User: The target is a glutaredoxin from Pseudomonadota: MAIVTMYYSDSCPFCKNAEKLLLSKGVEVDKIDTQQEPERFADIIAQIGSDSVPQIFIDGKHIGGFDDLSELDMDDELEPMLGLS

The starting nanobody is: QVQLQESGGGLVQPGGSLRLSCAASGSISDFSIMGWYRQDPGKGRELVALILSSGEPLYAGSVKGRFTISRDNAKNTVYLEMSSLKPEDTAVYYCNARRSAYDYDEENFWGQGTQVTVSS

The two are predicted to dock like this:
């Protein structure tokens, strides 16, 4: 079972889409609110060079945002990455 | 080449206010993140506030509600308005700017720092 982490904000519509997709696979999502944990988000921004949300990590590997997640799913790569197939 | 210059530090009594300014030598609209960090001697720099490329501010919990970050792209300046200052806010405050670079080394610029001292 993969560990999924998502950095999000309450005003982010693509964050809801990303969460829905991941939950539809039956995985738990460790959601990090950028407003409540700004230090963690600042470190992530320095690491990936982007301040956009959502930012998704699977087992510590940076996936990207909703478009990147959706592309993996459409290519049938997401479920194996999550350890589901 | 980008240079950041802080100003506005000084000595203030507890409960007082200061405004820090950080003037950039180039357009700050080129930076994805600008912010303020602070450092006590012998410690690492800790986050104070960020202003994201969208204009959204983020604040460390210790300063939320007391400090306000803003940017003025026309003046190439970012500000930190500090109110209700406490002795634990005493530190050197550093302006930081980060570019979302097309090369993979972060373009990470620091000012020289400005001392803020809060004591009675």
């Amino acid at each position: 079972m993969a560990i999924v982490t998502m950095y999000y904000s309450d005003s982010c519509p693509f964050c809801k889409n990303a969460e829905k997709l991941l939950l539809s696979k039956g995985v738990e999502v460790d959601k990090i609110d950028t407003q409540q944990e700004p230090e963690r988000f600042a470190d992530i921004i320095a690491q990936i060079g982007s301040d956009s949300v959502p930012q998704i990590f699977i087992d510590g590997k940076h996936i990207g945002g909703f478009d990147d997640l959706s592309e993996l799913d459409m290519d049938d790569e997401l479920e194996p990455m999550l350890g589901l197939s | 080449q980008v240079q950041l210059q802080e100003s506005g530090g000084g000595l203030v009594q507890p409960g007082g206010s200061l405004r820090l300014s950080c003037a950039a030598s180039g357009s700050i609209s080129d930076f994805s993140i600008m912010g303020w960090y602070r450092q006590d001697p012998g410690k690492g720099r800790e986050l104070v506030a960020l202003i994201l490329s969208s204009g959204e501010p983020l604040y460390a919990g210790s300063v939320k509600g007391r400090f306000t970050i803003s940017r003025d792209n026309a003046k190439n300046t970012v500000y930190l308005e500090m109110s209700s200052l406490k002795p634990e806010d005493t530190a050197v405050y550093y302006c930081n700017a980060r570019r979302s670079a097309y090369d993979y080394d972060e373009e990470n610029f620091w000012g020289q720092g400005t001392q803020v001292t809060v004591s009675s």

How does it sit?

Expert: Mostly by CDR2, with residues numbered sequentially along each chain. Binder S53 hydrogen-bonds to target D51, flanked by binder I33 and L52. Binder E56, K64 and the P57 backbone hydrogen-bond to target Q35. Binder L47, L50 and L58 cover the target helix bearing P38, F41 and A42, while S100 in CDR3 bonds to the backbone of target G49.

Every structure and effect here is computed, by comparing modelled interfaces, rather than measured. Each trial mutates the reference, the best nanobody so far.

User: What do P57T and S100R do?

Expert: The variant ranks lower. P57 and S100 supply hydrogen bonds to target Q35 and G49, and without them no reliable pose emerges. Losing proline's rigidity or adding arginine's bulk could be responsible.

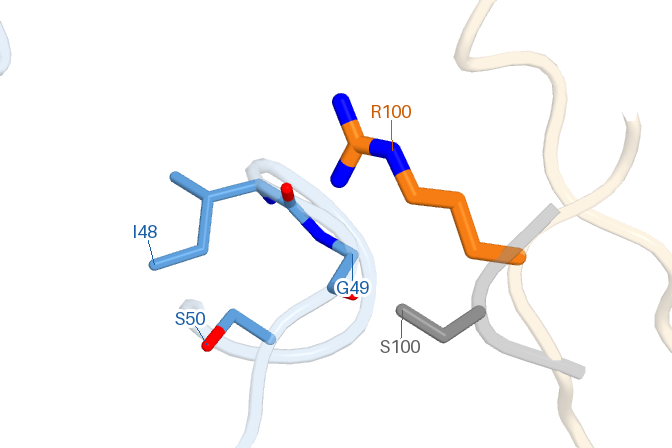
S100R near target I48, G49 and S50, overlaid on the earlier pose, with the old side chain gray, the new orange and target residues blue. Here and below, any dashes link polar atoms that lie close in one sampled model; only those that persist from model to model count as bonds in the text.

User: And S32R with E56I?

Expert: Predicted binding is reduced. S32 only grazes target D51, but E56 makes a hydrogen bond to target Q35 that isoleucine's side chain cannot. That may matter, though the variant's placement is uncertain.

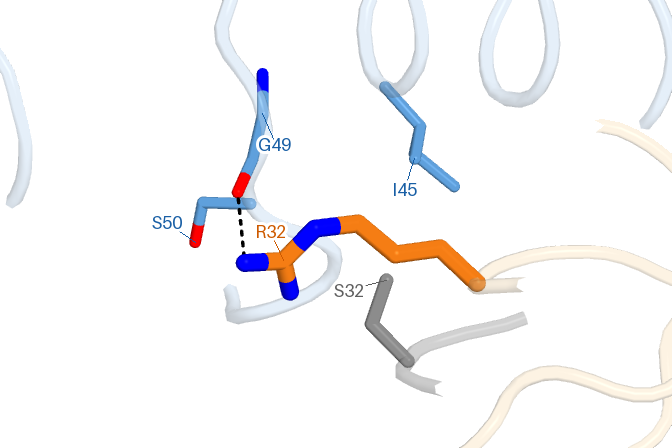
S32R with target I45, G49 and S50.

User: What about Y104F and E106S in CDR3?

Expert: This pair ranks higher and becomes the reference. Neither position touches the target steadily, before or after, although binder L47 gains contact with target A42. Removing a negative charge might suit this acidic target, but the contacts give no clear explanation.

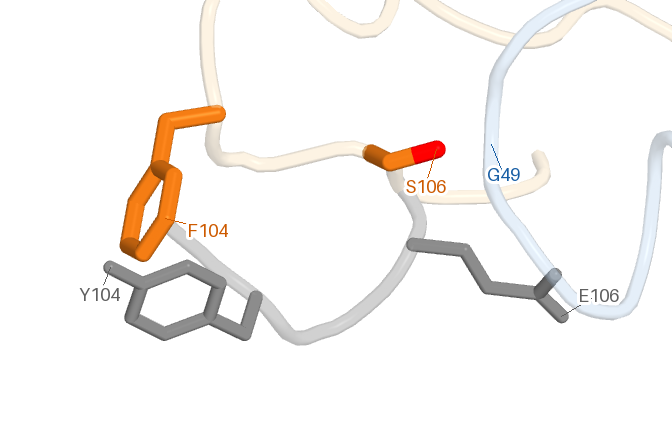
Y104F and E106S near target G49, with the old binder overlaid on the new pose.

User: How do S53H and S100T fare?

Expert: They rank far lower, with no dependable pose. S53 bonds to target D51 through both backbone and hydroxyl, an arrangement a histidine ring may not fit. S100 now only brushes target G49, making S53H the likelier cause.

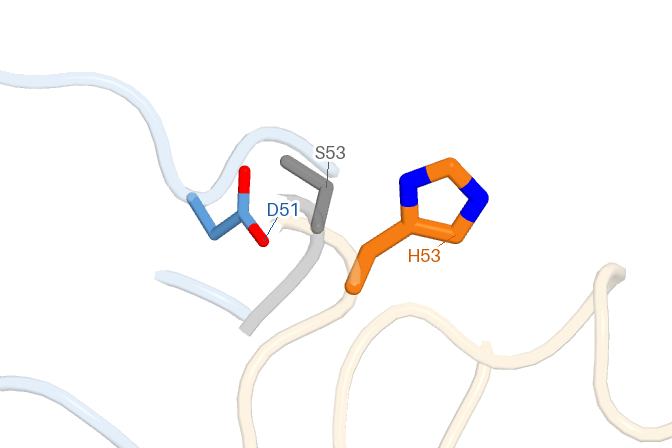
S53H with target D51.

User: Suppose we take I33A and L58N.

Expert: Predicted binding is sharply reduced. I33 rests against target D51, and L58 against target Q35 and F41. Smaller alanine and polar asparagine both offer less nonpolar surface, which may be why the model cannot settle on a placement.

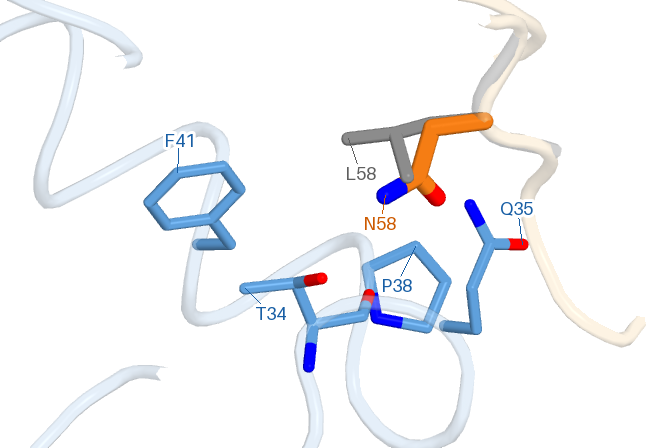
L58N near target T34, Q35, P38 and F41, overlaid on the earlier pose.

User: What happens with M34V and F104Y?

Expert: Predicted binding is improved, and both carry forward, restoring the original tyrosine. Neither position has a steady target contact in either design, and binder L47 loses touch with target E39, so the contacts leave the gain unexplained.

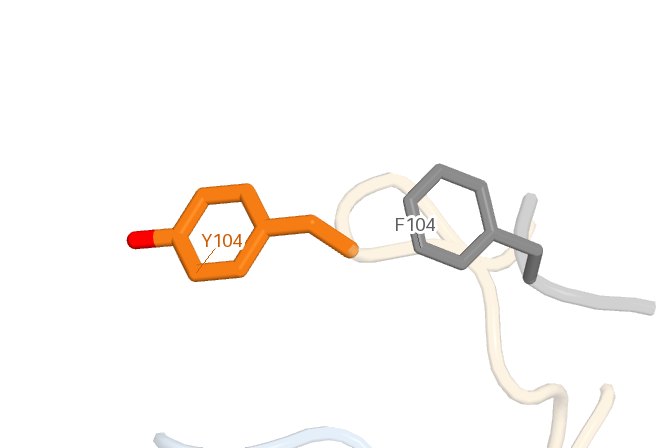
F104Y, with the old binder overlaid on the new pose and no target residue close enough to draw.

User: And L58E with Y59F?

Expert: That design ranks much lower and has no trustworthy pose. L58 lies against target Q35, P38 and F41, a largely nonpolar patch where burying glutamate would probably be costly. Y59 merely skims target P38.

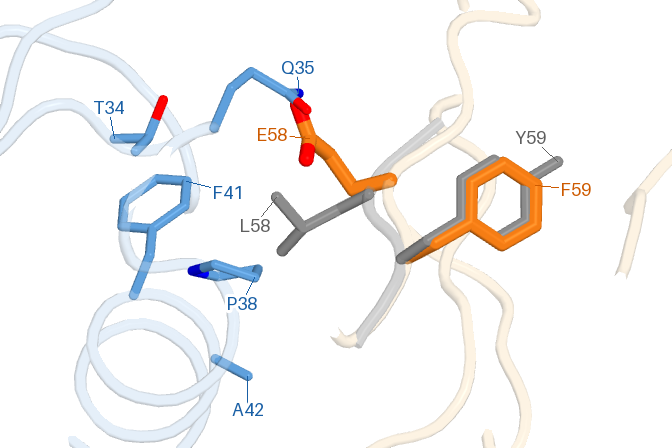
L58E and Y59F near target T34, Q35, P38, F41 and A42, overlaid on the earlier pose.

User: How about S53G and L58I?

Expert: These rank far lower, leaving the placement unclear. Glycine lacks the hydroxyl that bonds to target D51. Isoleucine stays hydrophobic but branches closer to the backbone than leucine, perhaps fitting target Q35, P38 and F41 less well.

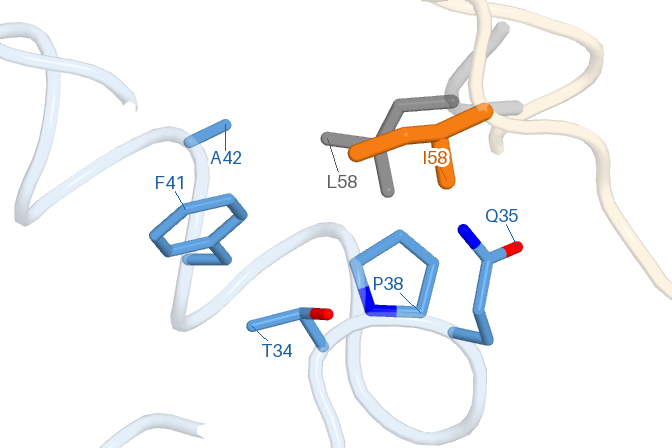
L58I with target T34, Q35, P38, F41 and A42.

User: What do I33Y and Y59R give?

Expert: A large reduction in predicted binding. Y33 meets target I45, whereas I33 meets D51, and R59 grazes target P38 just as tyrosine does. Binder L58 loses target Q35, while L47 regains E39. The larger ring may shift the fit, though the arginine could contribute.

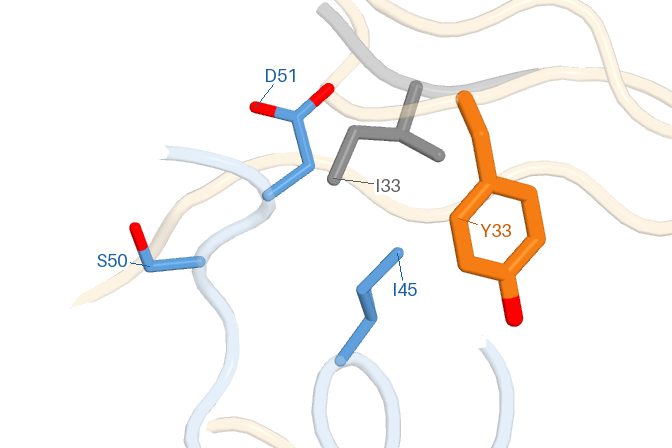
I33Y with target I45, S50 and D51.

User: And L52K plus R98I?

Expert: The pair ranks much lower, without a reliable pose. L52 leans on target D51, while R98 lightly touches target I45, A46 and G49. Lysine might seem a natural partner for aspartate, but leucine's compact nonpolar shape may matter more here.

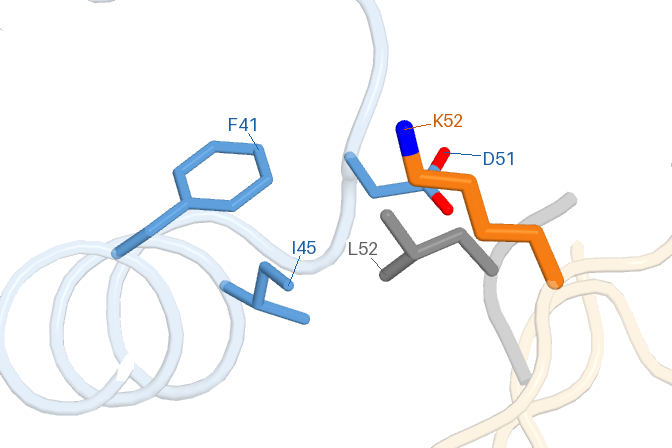
L52K near target F41, I45 and D51, overlaid on the earlier pose.

User: What about L52F with P57M?

Expert: Predicted binding is greatly reduced, and the pose is uncertain. Phenylalanine may be too bulky for leucine's place beside target D51. Methionine could also loosen the backbone that P57 presents to target Q35.

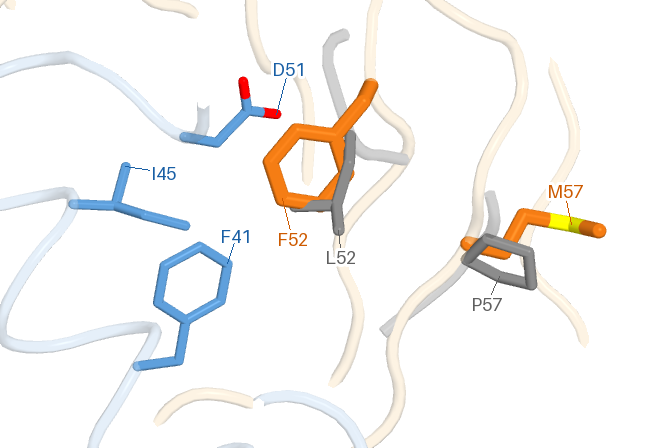
L52F and P57M near target F41, I45 and D51, overlaid on the earlier pose.

User: How do R98M and Y102G compare?

Expert: They rank higher, giving a new reference. Where arginine only brushes the target, M98 settles against target I45 and G49, plausibly because a flexible nonpolar chain suits that surface. Position 102 makes no steady contact either way, but binder Y104 gains target S50, Q55 and H62. Glycine may let CDR3 bend into place, though neither mutation is tested alone.

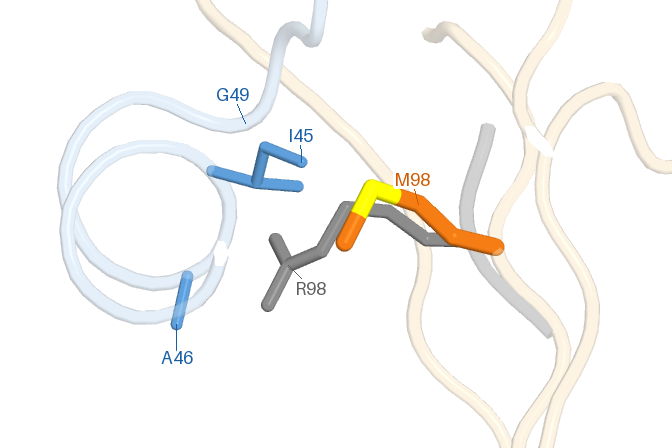
R98M with target I45, A46 and G49.

User: What follows from D105V and S106T?

Expert: Predicted binding is essentially unchanged, so the reference stays. Unlike the loosely touching aspartate, V105 nestles against target G49 with a backbone-to-backbone hydrogen bond, and binder D103 gains a backbone bond to target S50. However, binder positions 98 and 106 lose G49, and Y104 loses target I48 and Q55. Gains and losses seem to cancel.

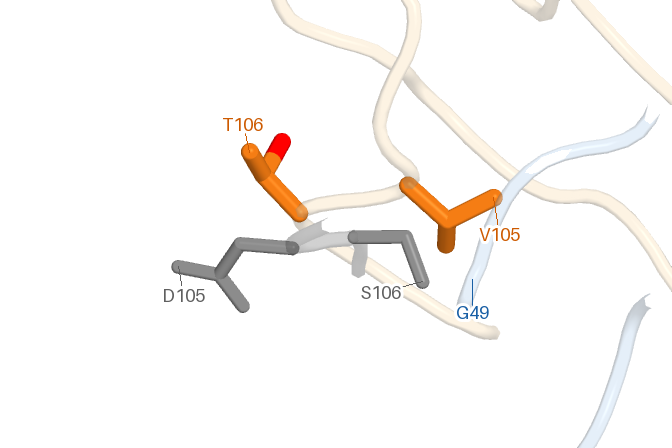
D105V and S106T near target G49, with the old binder overlaid on the new pose.

User: And D105E with S106T?

Expert: This one ranks lower. E105 only grazes target I48, and T106 keeps serine's contact with target G49. Binder M98 loses G49, and Y104 loses target Q55 and G64. Since the previous trial shares T106, valine appears to suit position 105 better than glutamate.

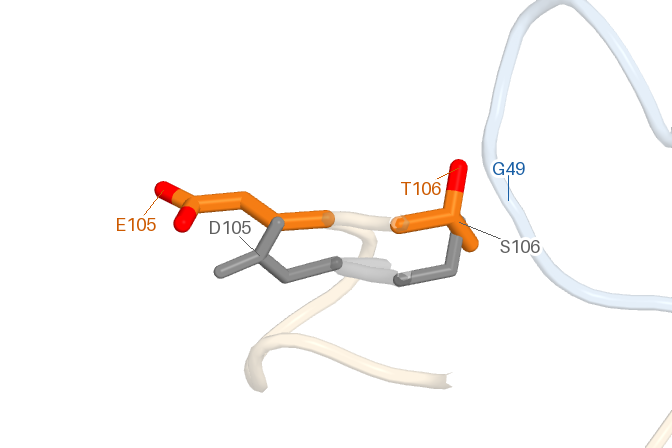
S106T and D105E with target G49.

User: What do L58I and Y104E do together?

Expert: They reduce predicted binding. Y104 lies against target I48, S50, Q55, H62 and G64, hydrogen-bonding to D68 and the G65 backbone. Glutamate holds none of these, lacking the ring and perhaps being repelled by D68. I58 keeps target P38 but loses Q35 and F41, although binder L52 picks up F41. Both mutations probably contribute.

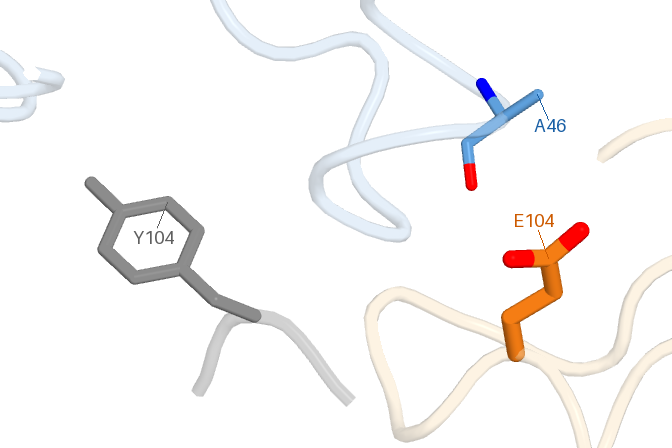
Y104E near target A46, with the old binder overlaid on the new pose.

User: How about I33N and L50D?

Expert: The result ranks far lower, with no convincing placement. I33 contacts target D51, and L50 lightly touches target I45. Both become polar, and aspartate adds negative charge near an acidic, partly hydrophobic surface, which probably disfavors packing.

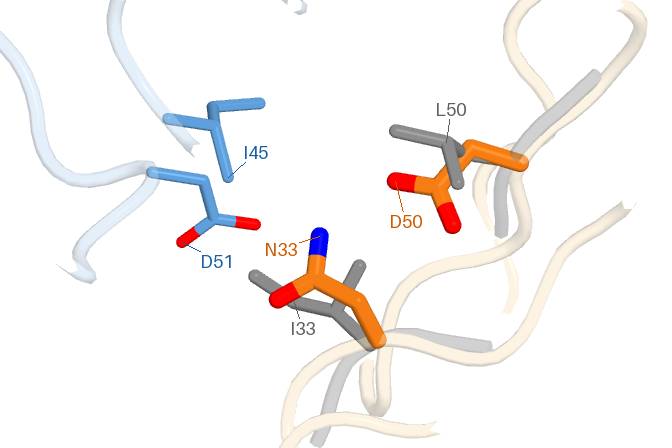
I33N and L50D near target I45 and D51, overlaid on the earlier pose.

User: And L52Y with S106L?

Expert: Predicted binding is heavily reduced, and no pose is dependable. L52 sits against target D51, and S106 against target G49. Both replacements are larger, so crowding is plausible at either site.

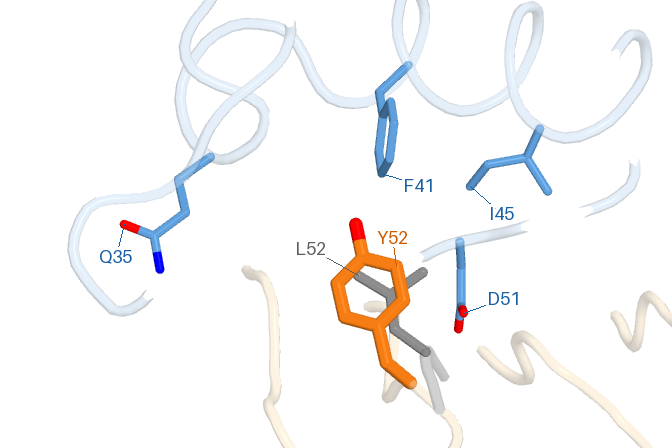
L52Y with target Q35, F41, I45 and D51.

User: Which design is best overall?

Expert: The reference carrying M34V, R98M, Y102G and E106S, which ranks far higher than the start and has a confidently predicted interface: QVQLQESGGGLVQPGGSLRLSCAASGSISDFSIVGWYRQDPGKGRELVALILSSGEPLYAGSVKGRFTISRDNAKNTVYLEMSSLKPEDTAVYYCNAMRSAGDYDSENFWGQGTQVTVSS

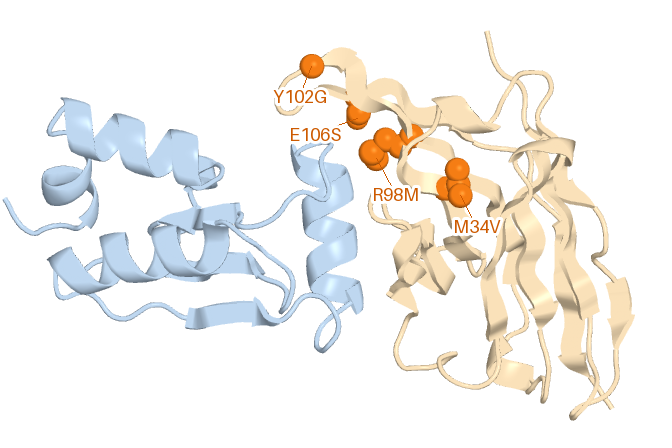
The final complex, with the target pale blue, the binder pale orange and side chains that differ from the start as orange spheres.

User: What does this target want from a binder?

Expert: The predictions favor preserving the starting anchors while engaging CDR3, with the caveat that mutations come in pairs. Around target D51, they favor a small hydrogen-bonding serine at binder position 53, flanked by aliphatic I33 and L52. Along target Q35 and the following helix, they favor binder P57 for its backbone bond, with leucines at 47 and 58 for nonpolar cover.

In CDR3, they favor flexible, hydrophobic M98 against target I45 and G49, small S106 beside G49, and Y104, whose ring and hydroxyl can span the target's surface from I48 to D68. G102 accompanies that arrangement without steady contact of its own.

The changes to avoid, judging by the lower-ranking pairs, are aromatics at binder positions 33, 52 and 53, lysine at 52, trimming 33 or 53, replacing L58 even with isoleucine, and acidic replacements at 50, 58 or 104.